Scientist: How does a nanobody grip a site where greasy leucines lie among lysines and acidic side chains? Burying the leucines is attractive, but the charges around them need partners or water.

Colleague: That is the problem posed by this face of HicA, the toxin of a toxin-antitoxin system from Bacillota. Every structure and outcome here is a computer prediction, with no lab measurement behind it.

Scientist: The target sequence is: MSGKEKLLAKLLAKPMPKDFTKQQLDSLMSKCGCIKMAGGRGSSIKYIYRINAHTTKKLIFDEPHPGNNLYSYQIEKVIEFLKSIGQLD

The starting nanobody is: QVQLVESGGGLVQAGGSLRLSCAASGIDSEAAAMAWYRQDPGKQRALVARIYGDSYEKYDDSVKGRFTISRDNAKNTVHLQMNSLKPEDTAVYYCNAFDYTDNVEYWGQGTQVTVSS

Numbering runs sequentially along each chain, without an antibody scheme. Where does the binder sit?

Colleague: Its CDR2 lies against the target's helical Leu8, Ala9, Leu12 and Ile79. CDR3 covers the target's Met1, Lys6, Lys10 and Ala13, while CDR1 reaches its Lys14 in a loop. Each candidate is compared with the template, meaning the best design so far.

Scientist: What does Asp54→Arg in the binder's CDR2 do?

Colleague: It scores above the starting design and becomes the template. Aspartate rests against the target's Lys14. Arginine lies along its Leu12 and Ile79, forms a salt bridge with Glu76 and makes a backbone hydrogen bond to Leu12. The binder's Glu30 now pairs with Lys14, though its Tyr56 loses a hydrogen bond to the target's Lys83. Removing an acid near Glu76 may matter as much as adding a base.

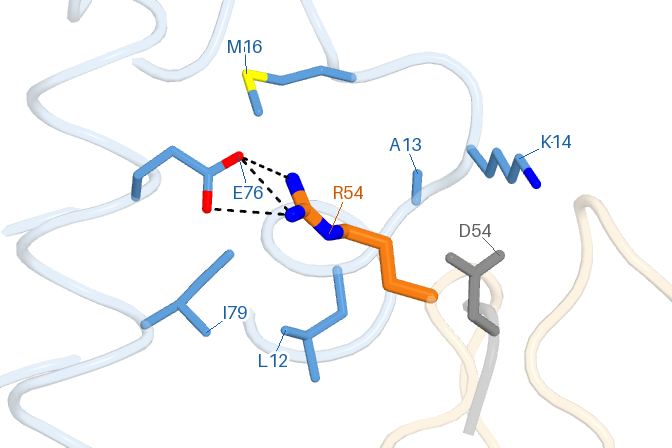
Asp54→Arg near Leu12, Lys14, Glu76 and Ile79, with the old side chain gray, the new one orange and target residues blue. Only one of the repeated predictions is pictured each time, with dashes for its possible hydrogen bonds; only those that persist from model to model count as bonds in the text.

Scientist: And Tyr100→Phe in CDR3?

Colleague: That scores far below the template. Either ring sits against the target's Lys10 and Ala13, and the binder's Lys58 even picks up a salt bridge with the target's Glu5. The missing hydroxyl seems important, but the contacts don't show why.

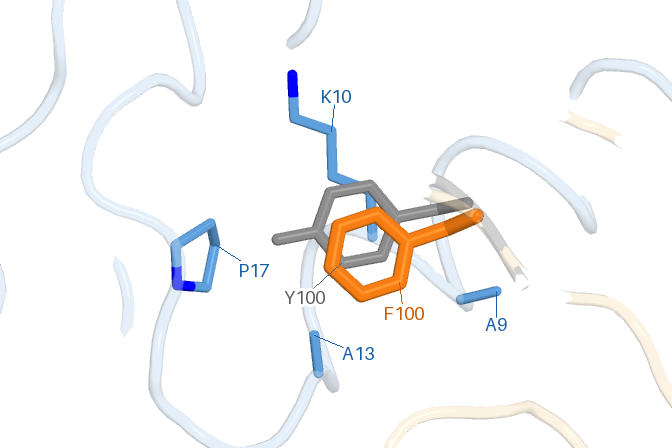
Tyr100→Phe beside the target's Lys10 and Ala13.

Scientist: What about Phe98→Ile in the same loop?

Colleague: It is predicted to bind much more weakly. Phenylalanine covers the target's Met1, Lys6 and Ala9, whereas isoleucine trades Met1 for Glu5. The binder shifts, pulling its Arg50 off Met1 and its Glu30 off Lys14. A short, branched side chain probably cannot fill the space that a flat ring does.

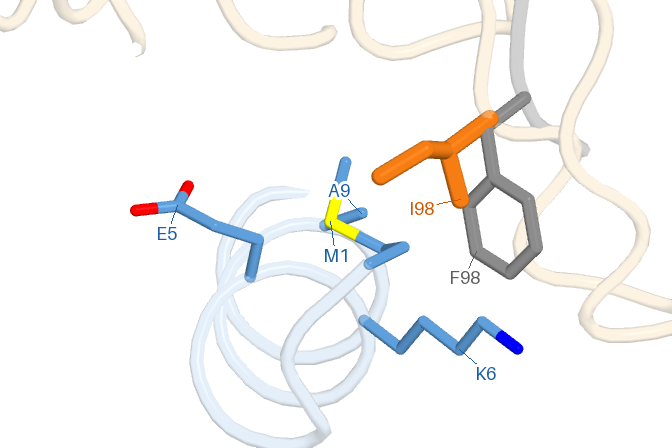
Phe98→Ile among the target's Met1, Glu5, Lys6 and Ala9.

Scientist: How does Tyr56→Val in CDR2 fare?

Colleague: It underperforms badly in silico. Tyrosine lies across the target's Leu12 and Ile79, and with valine no reliable binding arrangement emerges. Valine is hydrophobic too, so I suspect this patch needs the ring's reach and breadth.

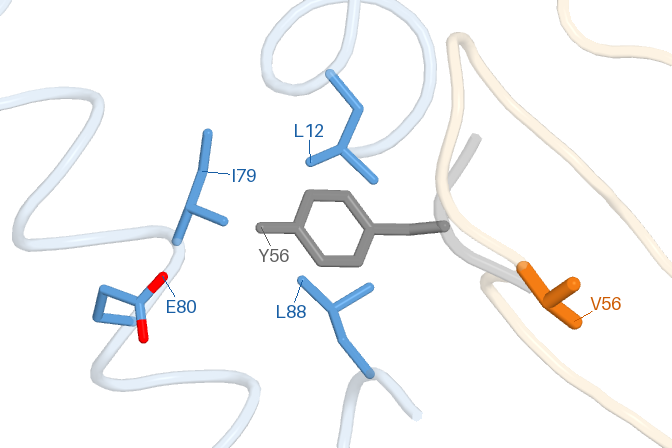
Tyr56→Val laid onto the earlier pose, near the target's Leu12 and Ile79.

Scientist: And Tyr52→Trp, also in CDR2?

Colleague: It scores about level, so the template stays. Tryptophan covers the target's Leu8, Ala9 and Leu12 just as tyrosine does, and the Lys58 salt bridge to the target's Glu5 appears again. This nonpolar surface apparently accepts either aromatic.

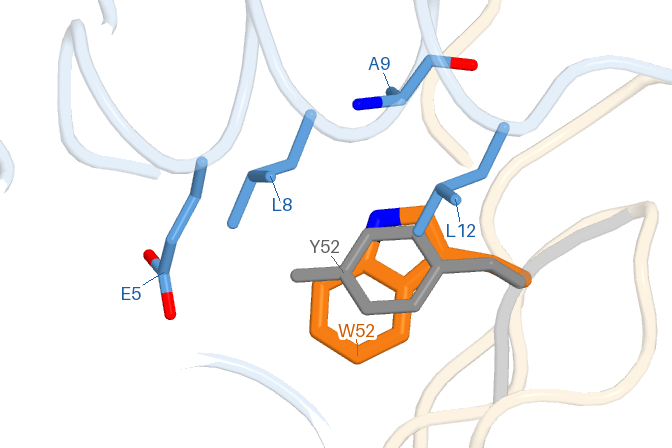
Tyr52→Trp against the target's Leu8, Ala9 and Leu12.

Scientist: Over in CDR1, what comes of Ala31→Leu?

Colleague: It outperforms the template in silico and is carried forward. Alanine only grazes the target's Lys14, while leucine settles against it, plausibly using the hydrocarbon stretch of the lysine. The binder's Arg54 also meets Lys14, its Tyr52 reaches the target's Leu88, and its Glu57 makes a backbone hydrogen bond with the target's Asp89. The benefit may therefore be spread across the interface.

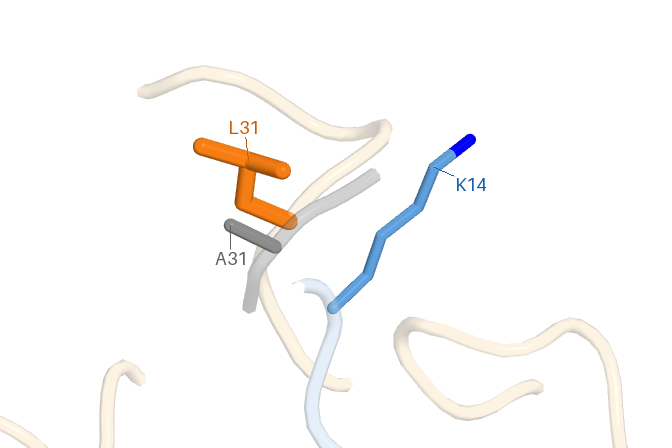
Ala31→Leu beside the target's Lys14.

Scientist: What happens with Leu31→Tyr/Arg54→Asp together?

Colleague: The pair scores far below the template. Both original residues touch the target's Lys14, and Arg54 also engages its Leu12, Ala13 and Glu76. After the edits, the binder has no dependable placement. This candidate alone cannot divide the blame.

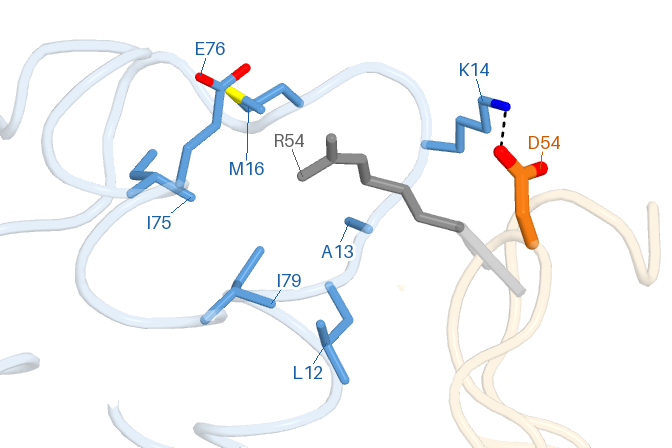
The Arg54→Asp edit of the pair, near the target's Leu12, Lys14 and Glu76.

Scientist: And Leu31→Arg?

Colleague: Predicted binding is essentially unchanged, and leucine stays. Arginine replaces the packing against the target's Lys14 with a backbone hydrogen bond to it. The binder's Gly53 gains a backbone bond to the target's Leu12 and its Ala33 meets Ala9, while its Arg54 moves from Ala13 and Lys14 toward Ile79 and its Tyr52 leaves Leu88. Gains and losses appear to cancel.

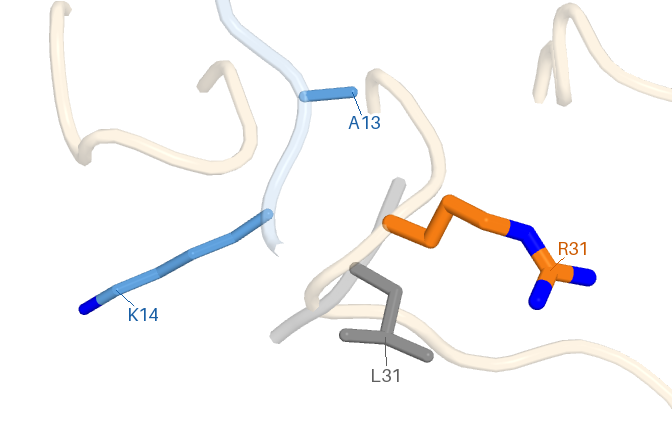
Leu31→Arg beside the target's Ala13 and Lys14.

Scientist: What does Arg54→Asp do by itself?

Colleague: This candidate is predicted to bind more weakly. Aspartate merely brushes the target's Lys14, giving up the Glu76 salt bridge and the backbone bond to Leu12. The binder's Leu31 also leaves Lys14, and its Tyr52 and Tyr56 leave Leu88. The drop is smaller than for the pair, suggesting that Tyr31 adds harm, at least alongside Asp54.

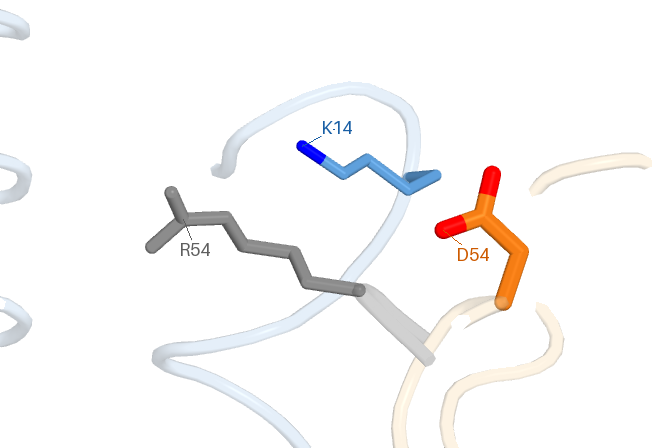
Arg54→Asp near the target's Lys14, with the old binder laid onto the new pose.

Scientist: How about Arg50→Lys in CDR2?

Colleague: It scores far below the template despite keeping the charge. Lysine retains the salt bridge with the target's Glu5 but loses arginine's contact with Met1. Farther away, the binder's Leu31 comes off Lys14 and its Glu57 loses the bond to Asp89. Arginine's longer side chain and flat tip may help seat the whole binder.

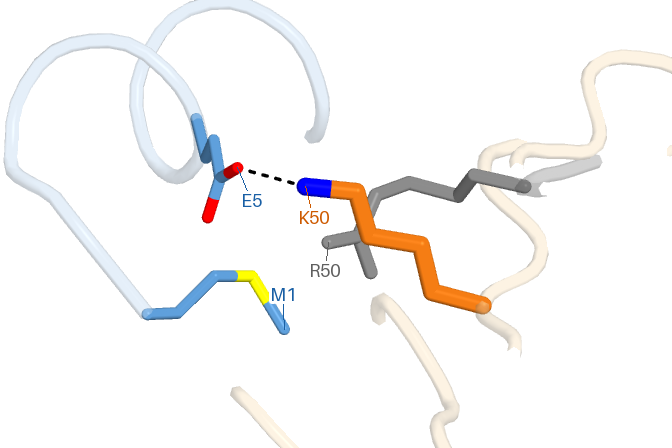
Arg50→Lys beside the target's Met1 and Glu5.

Scientist: And Gly53→Thr in that loop?

Colleague: Much weaker binding is predicted. Glycine makes only glancing contact with the target's Leu12 and Lys14. Threonine adds a hydrogen bond to the Leu12 backbone, but the binder's Arg54 loses its own, and Leu31 and Tyr52 lose the target's Lys14 and Leu88, respectively. The loop probably needs glycine's smallness or flexibility to lie close.

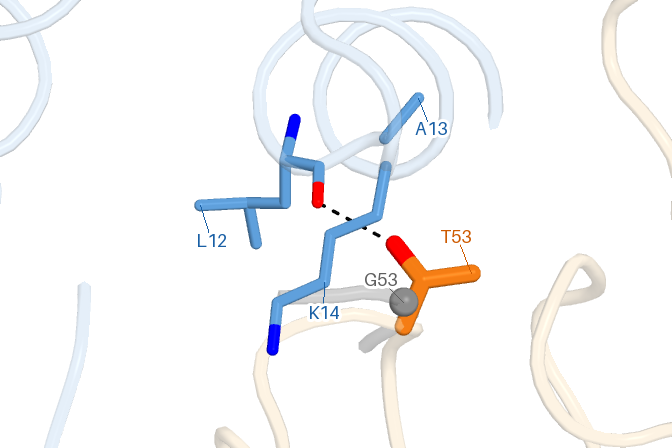
Gly53→Thr near the target's Leu12, Ala13 and Lys14.

Scientist: What is the effect of Glu105→Arg in CDR3?

Colleague: In silico, it underperforms by a wide margin. Glutamate rests against the target's Met1 and hydrogen-bonds to its backbone, while the arginine version finds no convincing fit. A free amino terminus is usually positive, so an acid would plausibly suit this spot and a base be repelled.

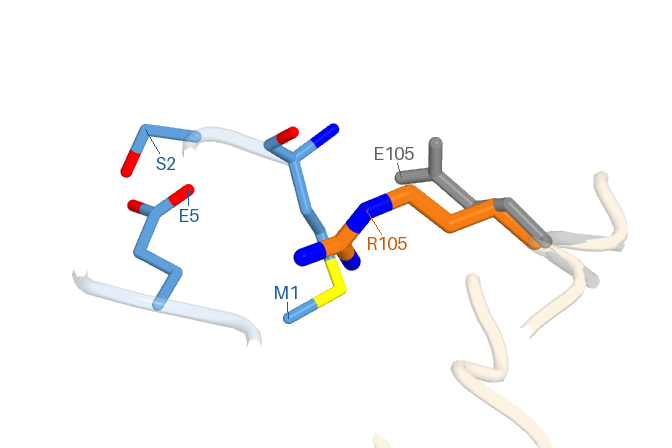
Glu105→Arg laid onto the earlier pose, near the target's Met1, Ser2 and Glu5.

Scientist: Back in CDR2, what about Arg54→Ile?

Colleague: It scores far below the template. Isoleucine keeps the backbone bond to the target's Leu12 and touches Leu12 and Lys14, but loses Ala13 and Glu76. The binder's contacts from Leu31 to Lys14, Tyr52 to Leu88 and Glu57 to Asp89 also go. Branching so near the backbone may sit awkwardly in this loop.

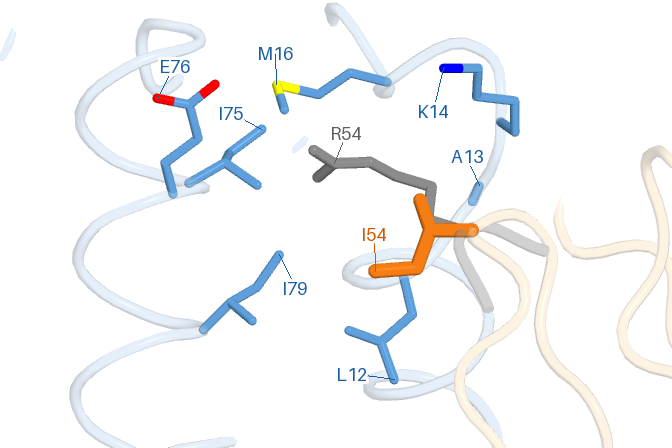
Arg54→Ile near the target's Leu12, Lys14 and Glu76.

Scientist: And Arg54→Asn?

Colleague: Asparagine underperforms in silico, though less severely. It holds the target's Leu12, backbone bond included, but lets go of Ala13, Lys14 and Glu76. The binder's Arg50 loses its salt bridge to Glu5, and Leu31 and Tyr52 again lose contacts. Those wider disturbances could account for the decline.

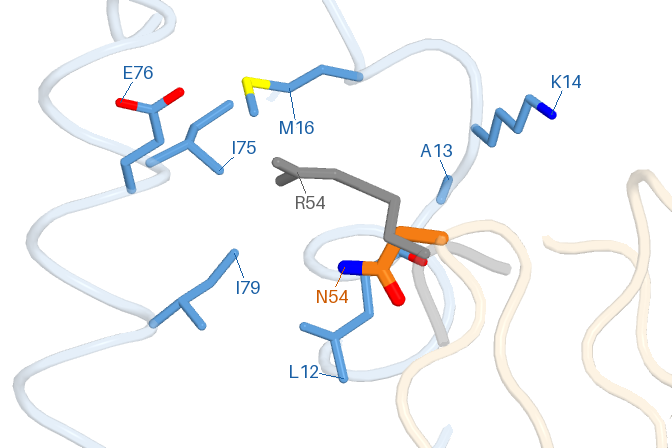
Arg54→Asn near the target's Leu12, Lys14 and Glu76.

Scientist: How does Arg50→Asn/Phe98→Trp do?

Colleague: Together they score far below the template. Asparagine hardly reaches the target's Met1 and Glu5, so that salt bridge is gone, while tryptophan keeps phenylalanine's partners. The binder's Ala33 and Tyr37 gain contact with Met1, but its Arg54 leaves Leu12 and its Leu31 leaves Lys14. Losing Arg50 is a plausible cause, given the lysine result, but tryptophan's share is unknown.

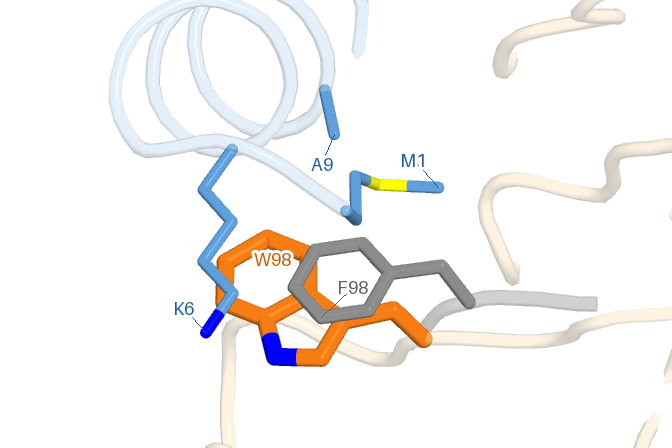
The Phe98→Trp edit of the pair, against the target's Met1, Lys6 and Ala9.

Scientist: And Glu57→Ile/Phe98→Tyr, spanning CDR2 and CDR3?

Colleague: This candidate is predicted to bind more tightly and becomes the template. Ile57 keeps the backbone bond to the target's Asp89, and Tyr98 covers its Met1, Lys6 and Ala9 as phenylalanine does. The unchanged contacts don't explain the gain. Removing an acid near Asp89 could help, as could a hydroxyl near Lys6, but neither edit is tested alone.

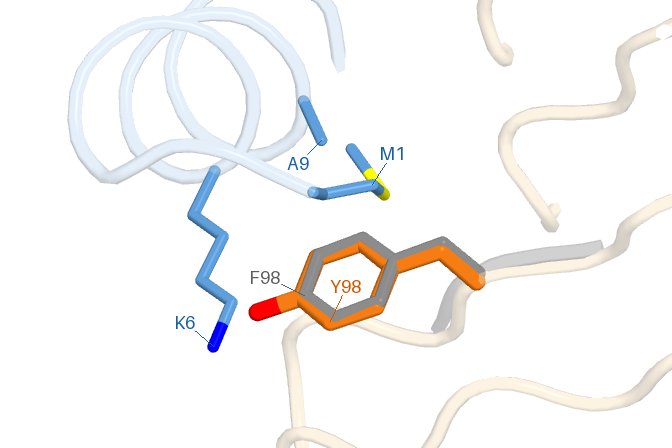
The Phe98→Tyr edit of the pair, against the target's Met1, Lys6 and Ala9.

Scientist: What about Tyr56→Asp?

Colleague: It scores far below the new template. Tyrosine now spans the target's Leu12, Ile79 and Leu88, and with aspartate the complex has no trustworthy arrangement. As with valine, the broad ring is lost, and a charge against these greasy residues is probably costly too.

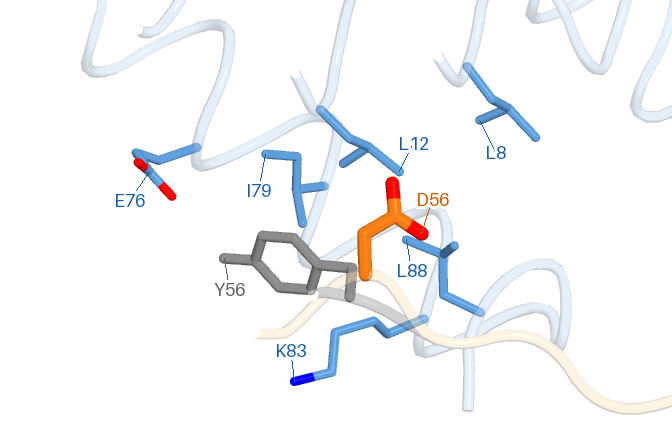
Tyr56→Asp laid onto the earlier pose, near the target's Leu12, Ile79 and Leu88.

Scientist: And Arg54→Gly?

Colleague: It scores on a par with the template, which keeps arginine. Glycine retains only the backbone bond to the target's Leu12. The binder's Tyr100 gains contact with Ala9, and its Glu30 stops resting against Lys14. So the Glu76 salt bridge appears dispensable, at least in this template. Perhaps glycine's flexibility compensates for it in a way that aspartate, asparagine and isoleucine cannot.

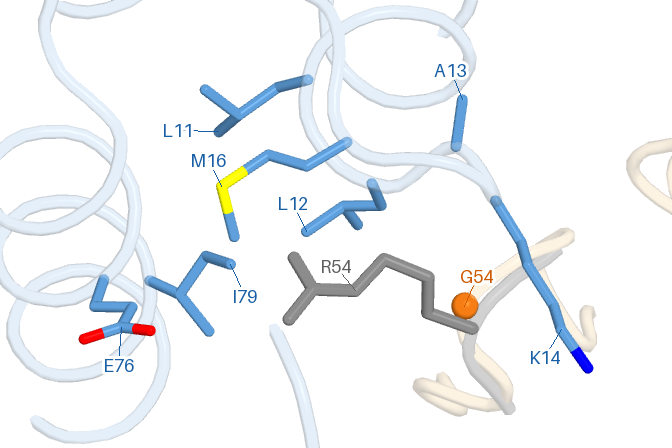
Arg54→Gly near the target's Leu12, Lys14 and Glu76.

Scientist: Which design comes out best overall?

Colleague: The one carrying Ala31→Leu/Asp54→Arg/Glu57→Ile/Phe98→Tyr. It scores far above the start, with a confidently predicted interface.

Its sequence is: QVQLVESGGGLVQAGGSLRLSCAASGIDSELAAMAWYRQDPGKQRALVARIYGRSYIKYDDSVKGRFTISRDNAKNTVHLQMNSLKPEDTAVYYCNAYDYTDNVEYWGQGTQVTVSS

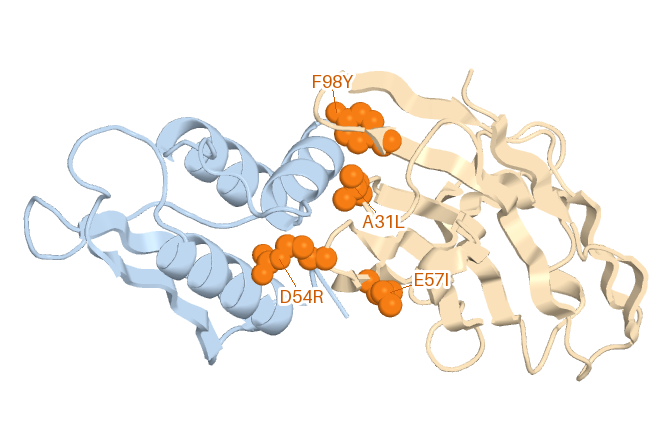
The final complex, with the target pale blue, the binder pale orange and side chains that differ from the start as orange spheres.

Scientist: So what does this target want from a binder?

Colleague: The predictions favor aromatic cover for its nonpolar surface: binder Tyr56 over Leu12, Ile79 and Leu88, tyrosine or tryptophan at 52 over Leu8 and Ala9, tyrosine or phenylalanine at 98 over Met1, and Tyr100, with its hydroxyl, against Lys10 and Ala13. Around the target's Met1 and Glu5, they favor binder Arg50 and an acid at 105.

Near the target's Leu12 and Lys14, they favor glycine at binder position 53, arginine or glycine at 54, and leucine or arginine at 31. The target's Asp89 is held by the backbones of binder Ile57 and Tyr59 and by a salt bridge from framework Lys64.

They argue against small side chains at 56 or 98, threonine at 53, aspartate, asparagine or isoleucine at 54, and a positive charge at 105. Even conservative swaps, such as lysine at 50 or phenylalanine at 100, are predicted to be costly.